A nanobody against a DUF1488 protein from Segnochrobactrum spirostomi

The target was a DUF1488 domain-containing protein from Segnochrobactrum spirostomi, possibly a single domain of it. The site was largely helical, with adjoining loops, and mixed hydrophobic patches with charged side chains.

Target sequence: MTLAFPNPSRSLDKMRNAVRFTGYDGMFEVPFLVDVRALVKSPVELRMSDSLETACLDTFDSMRNVIYAAAAKAYQNGRSAPYILTAADIR

Starting nanobody: QVQLQESGGGLVQAGGSLRLSCAASGNTSILFIMGWYRQAPGKEREFVAAITSKGNTFYADSVKGRFTISRDNAKNTVYLQMNSLKPEDTAVYYCASLNEDYWGQGTQVTVSS

Predicted starting complex, target first:
């Protein structure tokens, strides 16, 4: 099983409090989420501004290698889609 | 491990200015969002300001227009420029990582009338 991340797009899912991104197993699209709390420890303080999205996406971009490694591990370990990565997964 | 050390606190008259510094050492490559919190006696710790690795900044409403956060990534240092200080800004100011769980020991800021 070889998971790749050729599509660098990502977006904040406010309803799920997570950043969405996509991996690919061959032509098969694999959706992932990473919990906002894995990216920002105190998201409550930022919720009252337009800045939560920027903070989460900036941190995602800075942590891409770590996030993609955690996603590949979750996928390889047989967890179910959509894969929801936590702070523990990123550590 | 990461260590955060604040400096620049002190006593200042109302209307005055101070600049706080937060020097980070250790594995600083994991510090993506840095910020400042403060705690006045008898009150809960409150958010003051934060800055991302890309330079985007965020402020509590109570300090907008008066405080400016900045960072020097080459020096692993974050700054808080505090202008137009008020007695209600009196607190211990803590440097923190908002994406990790690291905190400094705090520096006292006292604003006299």
């Amino acid at each position: 099983m070889t998971l790749a991340f050729p599509n660098p797009s990502r977006s904040l899912d406010k309803m799920r409090n997570a950043v969405r991104f996509t991996g690919y197993d061959g032509m098969f699209e694999v959706p992932f989420l990473v919990d906002v709390r894995a990216l920002v420890k105190s998201p409550v303080e930022l919720r009252m501004s337009d800045s939560l999205e920027t903070a989460c996406l900036d941190t995602f971009d800075s942590m891409r290698n770590v996030i993609y490694a955690a996603a590949a591990k979750a996928y390889q370990n047989g967890r179910s889609a959509p894969y929801i990565l936590t702070a523990a997964d990123i550590r | 491990q990461v260590q955060l050390q604040e400096s620049g606190g002190g006593l200042v008259q109302a209307g005055g200015s101070l600049r706080l510094s937060c020097a980070a050492s250790g594995n600083t490559s994991i510090l993506f969002i840095m910020g400042w919190y403060r705690q006045a006696p008898g009150k809960e710790r409150e958010f003051v300001a934060a800055i991302t690795s890309k330079g985007n900044t965020f402020y509590a409403d109570s300090v907008k227009g008066r405080f400016t956060i900045s960072r020097d990534n080459a020096k692993n240092t974050v700054y808080l420029q505090m202008n137009s200080l008020k007695p209600e800004d009196t607190a211990v100011y803590y440097c923190a990582s908002l994406n990790e769980d690291y905190w400094g020991q705090g520096t006292q800021v006292t604003v006299s009338s």

Every structure and change in binding described here came from prediction, not measurement. Numbering runs sequentially along each chain rather than by an antibody scheme. Substitutions are always in the nanobody, and the residues they touch are the target's. Each mutant was built on and compared with the parent sequence, the best design up to that point.

The first mutant was I33P+T52I+N99A. In CDR1, I33 lay against target V40 and A55; in CDR2, T52 hydrogen-bonded to D58; and in CDR3, N99 grazed L39, K41 and T59. The mutant badly underperformed in silico and could not be placed reliably. Isoleucine has no hydroxyl to offer D58, which may have contributed.

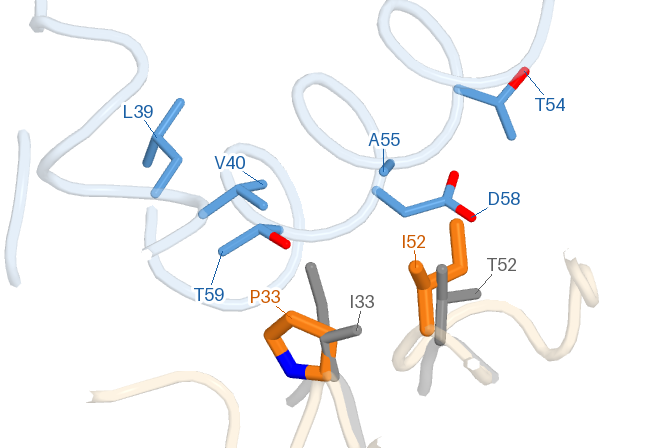
I33P and T52I overlaid on the parent pose near target V40, A55 and D58, with old side chains gray, new ones orange and target residues blue. Each close-up shows one of several predicted models, with close polar atoms joined by dashes; some don't hold up in repeat predictions, and the text doesn't count them.

F58T+E100N+D101L replaced a CDR2 ring resting on target S51, T54 and A55, along with two acids at the fringe of K41, with E100 also near R91. It was predicted to bind more weakly, with an uncertain pose. Threonine covers less helix than phenylalanine, and losing both acids probably reduced attraction to the basic residues.

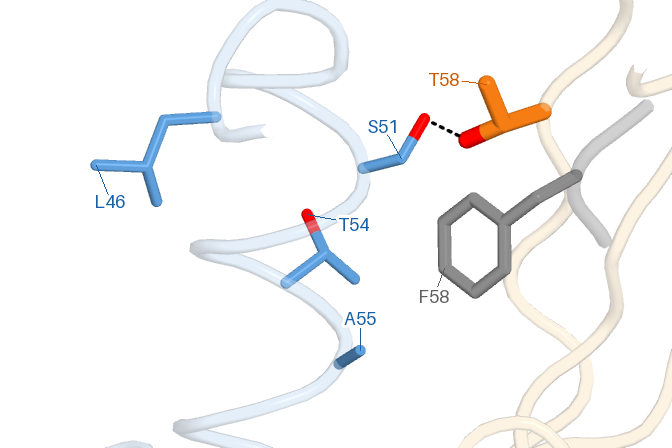
F58T beside target L46, S51, T54 and A55.

Next came I33L+S53I+N99F+D101W. I33 sat on target V40 and A55, S53 hydrogen-bonded to S62, and N99 and D101 made only glancing contacts, both with K41. This mutant outperformed the parent in silico and replaced it. L33 kept the old contacts, I53 only brushed S62, and W101 lay against K41 and S42. F99 settled onto L39, T59, M63 and R91, with a backbone hydrogen bond to R91. Filling that partly hydrophobic patch plausibly helped, though the four changes were not separated.

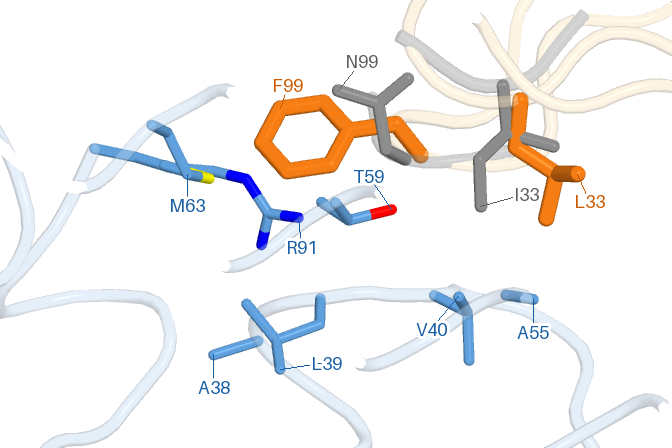
N99F and I33L among target L39, V40, A55, T59, M63 and R91.

In F32L+K54T+F58W+F99R, F32 had covered target T59, S62 and M63, and K54 had formed salt bridges with D58 and D61. F58 and F99 had occupied the patches around A55 and L39. Binding was predicted to weaken sharply, and no dependable pose emerged. Removing the salt bridges and putting a charge on a hydrophobic surface could each have been costly.

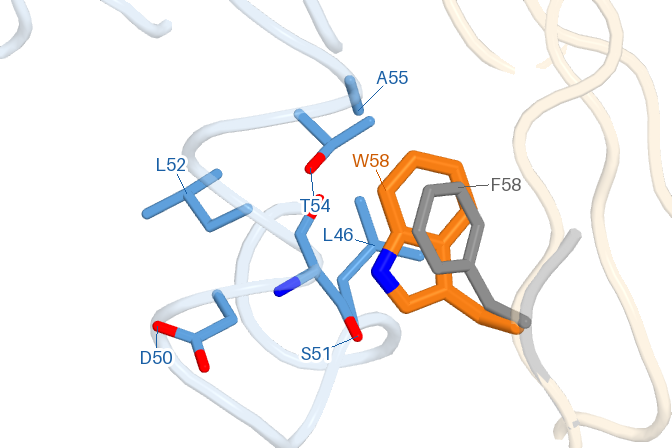
F58W overlaid on the parent pose by target L46, S51, T54 and A55.

N56R+F58Y+W101E altered an asparagine that touched target T54 and hydrogen-bonded to D58, the ring on L46, S51, T54 and A55, and the tryptophan against K41 and S42. It underperformed by a wide margin in silico, leaving the complex ill-defined. Both new charges looked complementary to the target, so arginine's bulk or tyrosine's hydroxyl may have been the difficulty.

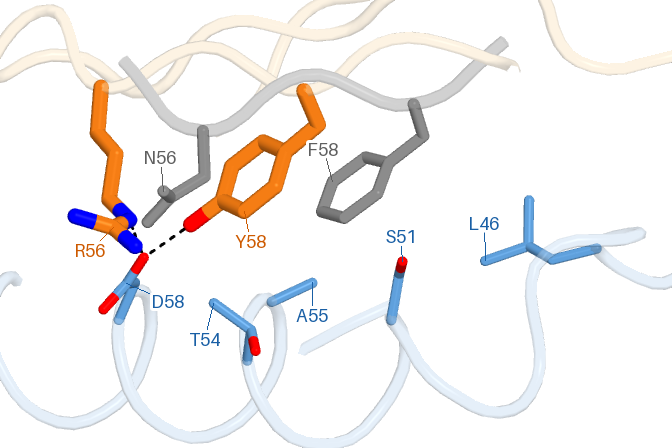
F58Y and N56R near target L46, T54, A55 and D58.

F32P+L33I changed the CDR1 ring on target T59, S62 and M63 and restored isoleucine where leucine touched V40 and A55. The pair was predicted to strengthen binding and was carried forward. P32 retained T59 and M63, I33 lightly touched L39, A55 and T59, and nanobody F99 gained contact with I90. Proline may have stiffened the loop or made room for F99.

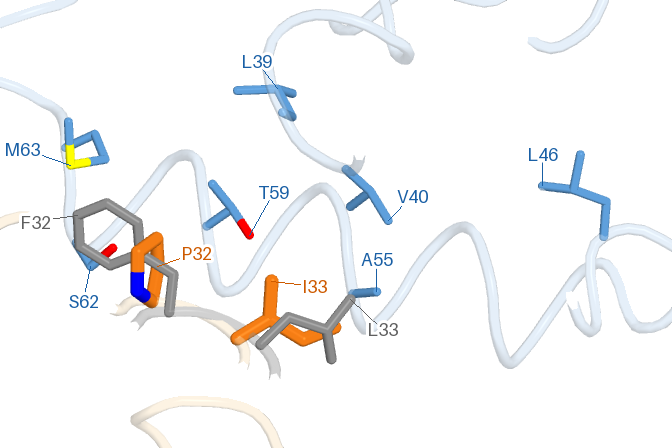
F32P and L33I facing target L39, V40, A55, T59 and M63.

The following mutant was I53E+N56S+F99Y. I53 had skimmed target S62, N56 had contacted T54 and D58, and F99 had nestled among L39, T59, M63 and I90. It was predicted to bind far more weakly and had no convincing pose. One possible cause was a tyrosine hydroxyl left without a partner in mostly nonpolar surroundings.

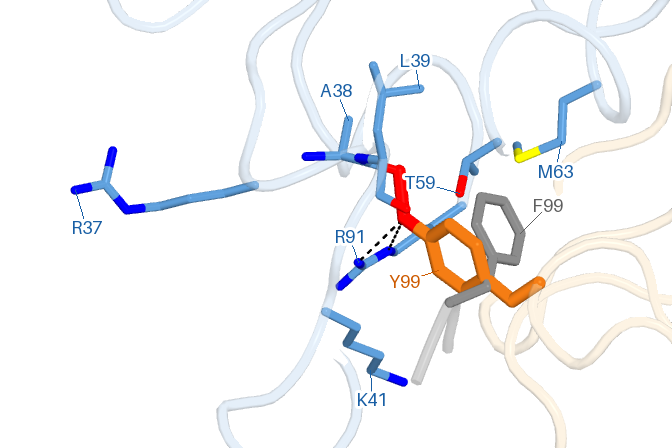
F99Y near target L39, K41, T59 and M63.

N56S+F99N shortened the hydrogen-bond donor to target D58 and returned the ring on L39 and M63 to asparagine. The mutant underperformed greatly in silico, with no trustworthy placement. A small amide would probably leave that patch poorly covered, as it had at the start.

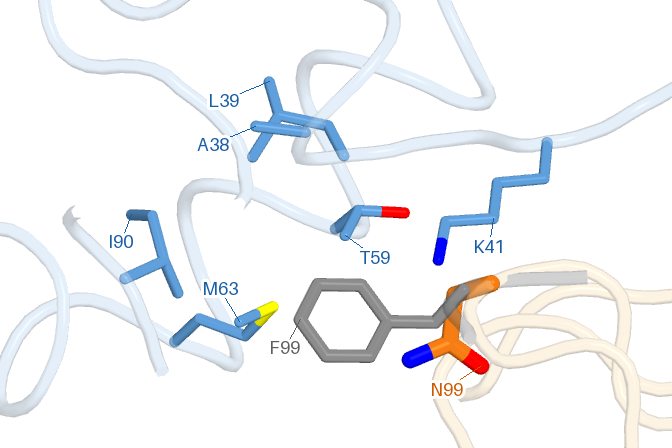
F99N beside target L39, T59, M63 and I90.

I53R+F99N paired the same reversion with a change to the isoleucine bordering target S62. Predicted binding was much weaker, and the pose was unresolved. Losing the ring was the common thread with the previous mutant, although arginine's effect was not isolated.

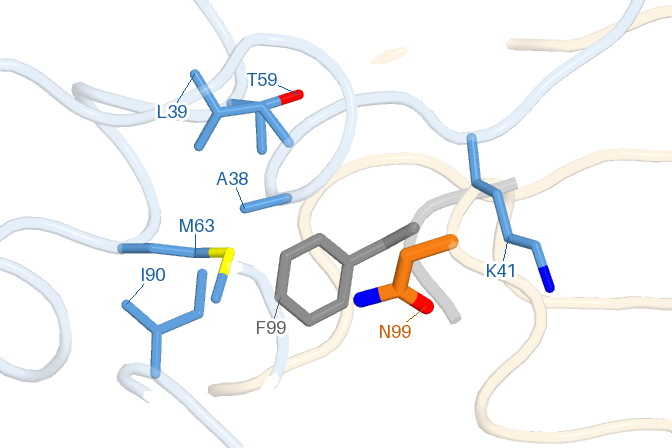
F99N with target A38, L39, M63 and I90 nearby.

I53E+N56S+W101D changed the light contact with target S62, the amide on T54 and D58, and the tryptophan lying on K41. It was predicted to bind more tightly and became the parent sequence. E53 hydrogen-bonded to S62, S56 kept the bond to D58, and the restored D101 formed a salt bridge with K41, although nanobody K54 lost its bridge to D58. Polar partners apparently suited these edges of the site. Since I53E+N56S was tolerated here, F99Y became the likelier cause of the earlier loss.

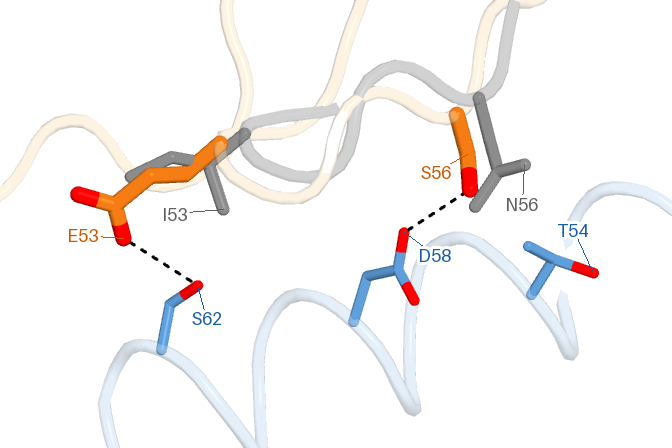
N56S and I53E facing target T54, D58 and S62.

P32D+E53Y+F58L replaced the proline on target T59 and M63, the glutamate bonded to S62, and the ring over L46 and A55. The mutant fell far short of the parent in silico, and its orientation was unclear. Aspartate would be an awkward neighbor for methionine, and leucine lacks the ring's flat face.

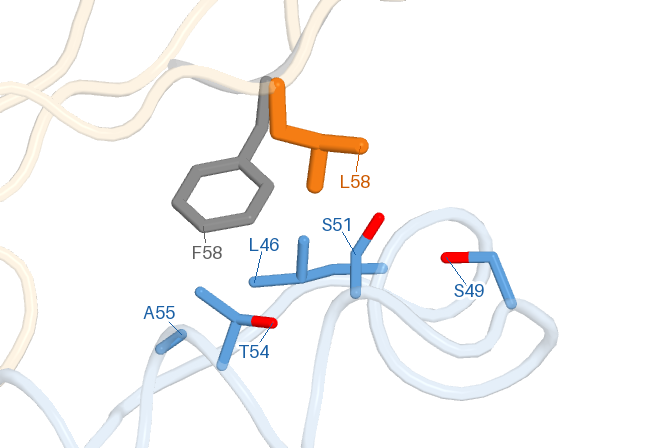
F58L overlaid on the parent pose near target L46, S51, T54 and A55.

K54R+F58Y made two conservative changes. K54 lay against target D58 and formed a salt bridge with D61, close to the like charge of R10, while F58 spanned L46, S51, T54 and A55. The pair was predicted to weaken binding greatly and gave no reliable complex. Arginine might have aggravated repulsion from R10, or the hydroxyl might not have fitted.

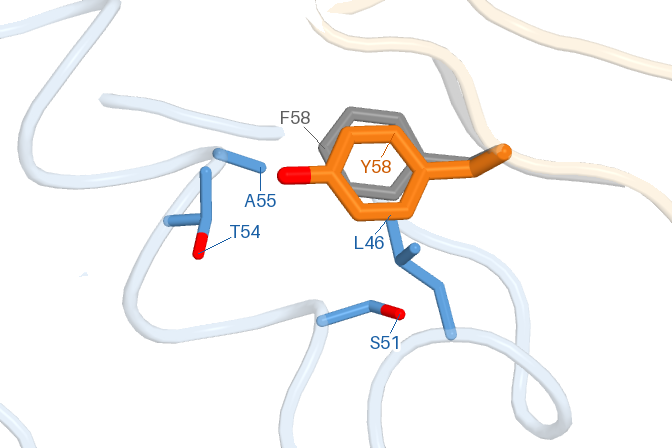
F58Y overlaid on the parent pose beside target L46, S51, T54 and A55.

S29E+S56R+F58Y+F99L involved a serine at the edge of target M63, the serine bonded to D58, and the rings on the A55 and L39 patches. It underperformed heavily in silico, without a credible pose. Leucine preserved hydrophobicity but perhaps not shape, and with both rings changed the cause could not be assigned.

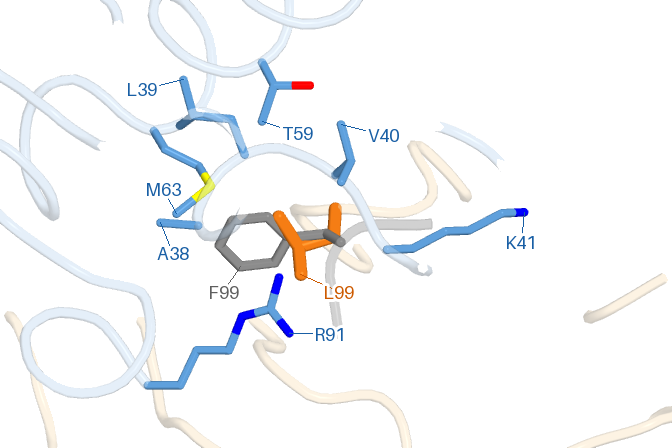
F99L among target L39, V40, T59 and M63.

The next mutant was S29D+I33L+L98V+F99W. S29 grazed target M63, I33 skirted V40 and A55, L98 made a backbone-to-backbone hydrogen bond with K41, and F99 sat on L39, T59, M63 and I90. Much weaker binding was predicted, with the placement in doubt. Tryptophan may have been too large, and branched valine could have shifted the backbone pairing.

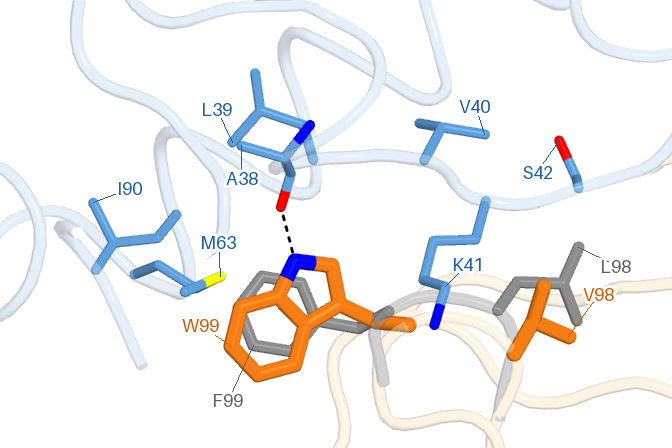
F99W and L98V near target L39, K41, M63 and I90.

E53K+F58L reversed the charge of the residue bonded to target S62 and removed the ring from L46, S51, T54 and A55. The mutant was predicted to bind far more weakly and found no well-defined pose. It shared F58L with an earlier loss, suggesting that hydrophobicity alone was insufficient there.

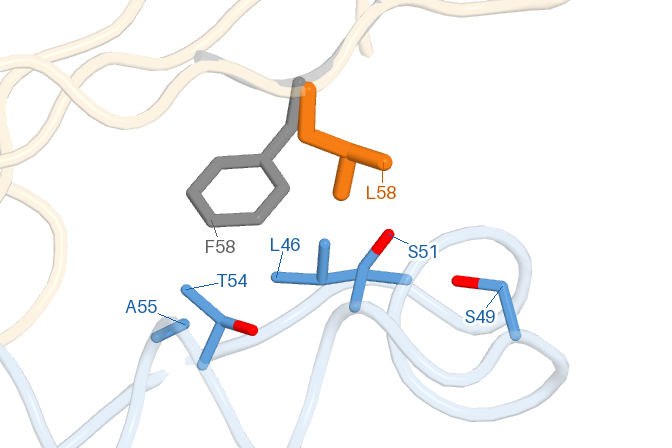
F58L overlaid on the parent pose against target L46, T54 and A55.

P32L+I33S+E53S changed the proline on target T59 and M63, the isoleucine loosely touching L39, V40, A55 and T59, and the hydrogen-bond partner of S62. It underperformed substantially in silico and could not be positioned with certainty. Serine at 53 had bonded to S62 in the starting design, so a looser, less hydrophobic CDR1 seemed the likelier explanation.

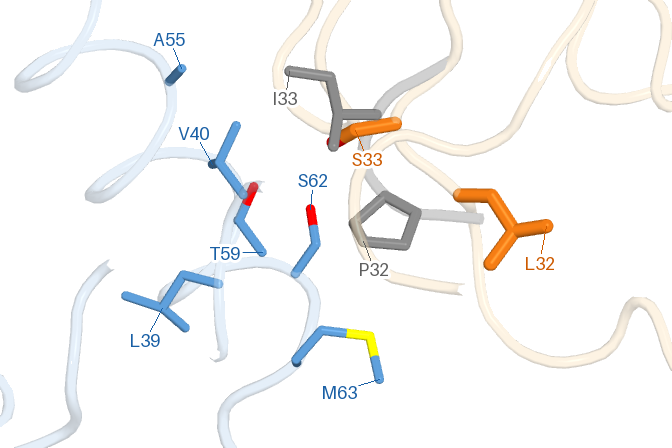
P32L and I33S overlaid on the parent pose near target V40, A55, T59 and M63.

S56K+F58Y replaced the serine bonded to target D58 and the phenylalanine over L46 and A55. It was predicted to weaken binding markedly, with no dependable pose. Every mutant containing F58Y had lost, which implicated the hydroxyl, though a long basic residue at 56 may also have fitted poorly.

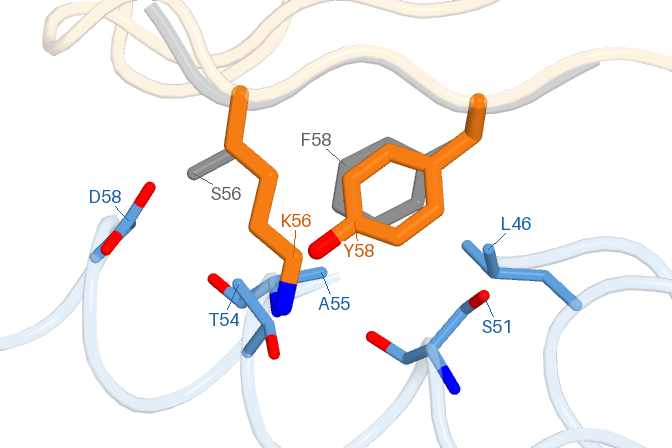
F58Y and S56K overlaid on the parent pose by target L46, T54, A55 and D58.

The best design overall was the one produced by I53E+N56S+W101D. It differed from the start by F32P+S53E+N56S+N99F, far outperformed it in silico, and had a confidently predicted interface.

Final nanobody: QVQLQESGGGLVQAGGSLRLSCAASGNTSILPIMGWYRQAPGKEREFVAAITEKGSTFYADSVKGRFTISRDNAKNTVYLQMNSLKPEDTAVYYCASLFEDYWGQGTQVTVSS

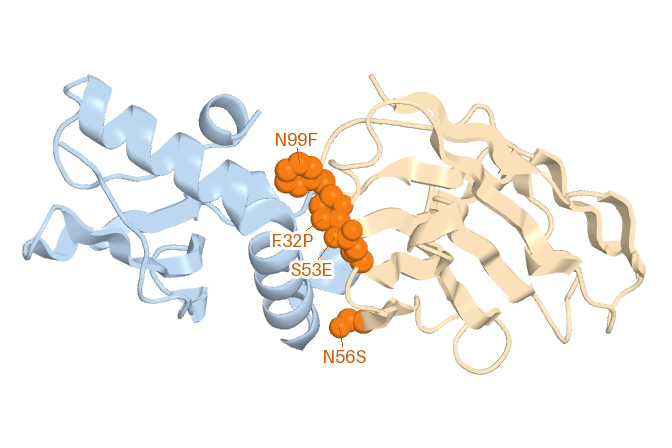
The final complex, with the target pale blue, the nanobody pale orange and side chains that differ from the start as orange spheres.

For this target, the predictions favored two phenylalanines in the binder: F58 over target L46, S51, T54 and A55, and F99 among L39, T59, M63 and I90. They also favored a compact proline at binder position 32, against T59 and M63, with an aliphatic residue at 33. Around this core, the best design used short hydroxyl side chains, T52 and S56, for target D58, along with E53 for S62 and K54 for D61. In CDR3, the L98 backbone and the acid of D101 engaged target K41, while E100 paired with R91. The predictions argued against replacing either phenylalanine, even with tyrosine, leucine or tryptophan, and against long basic residues at binder positions 53 and 56. No substitution was tried alone, so these preferences remain inferences from combinations.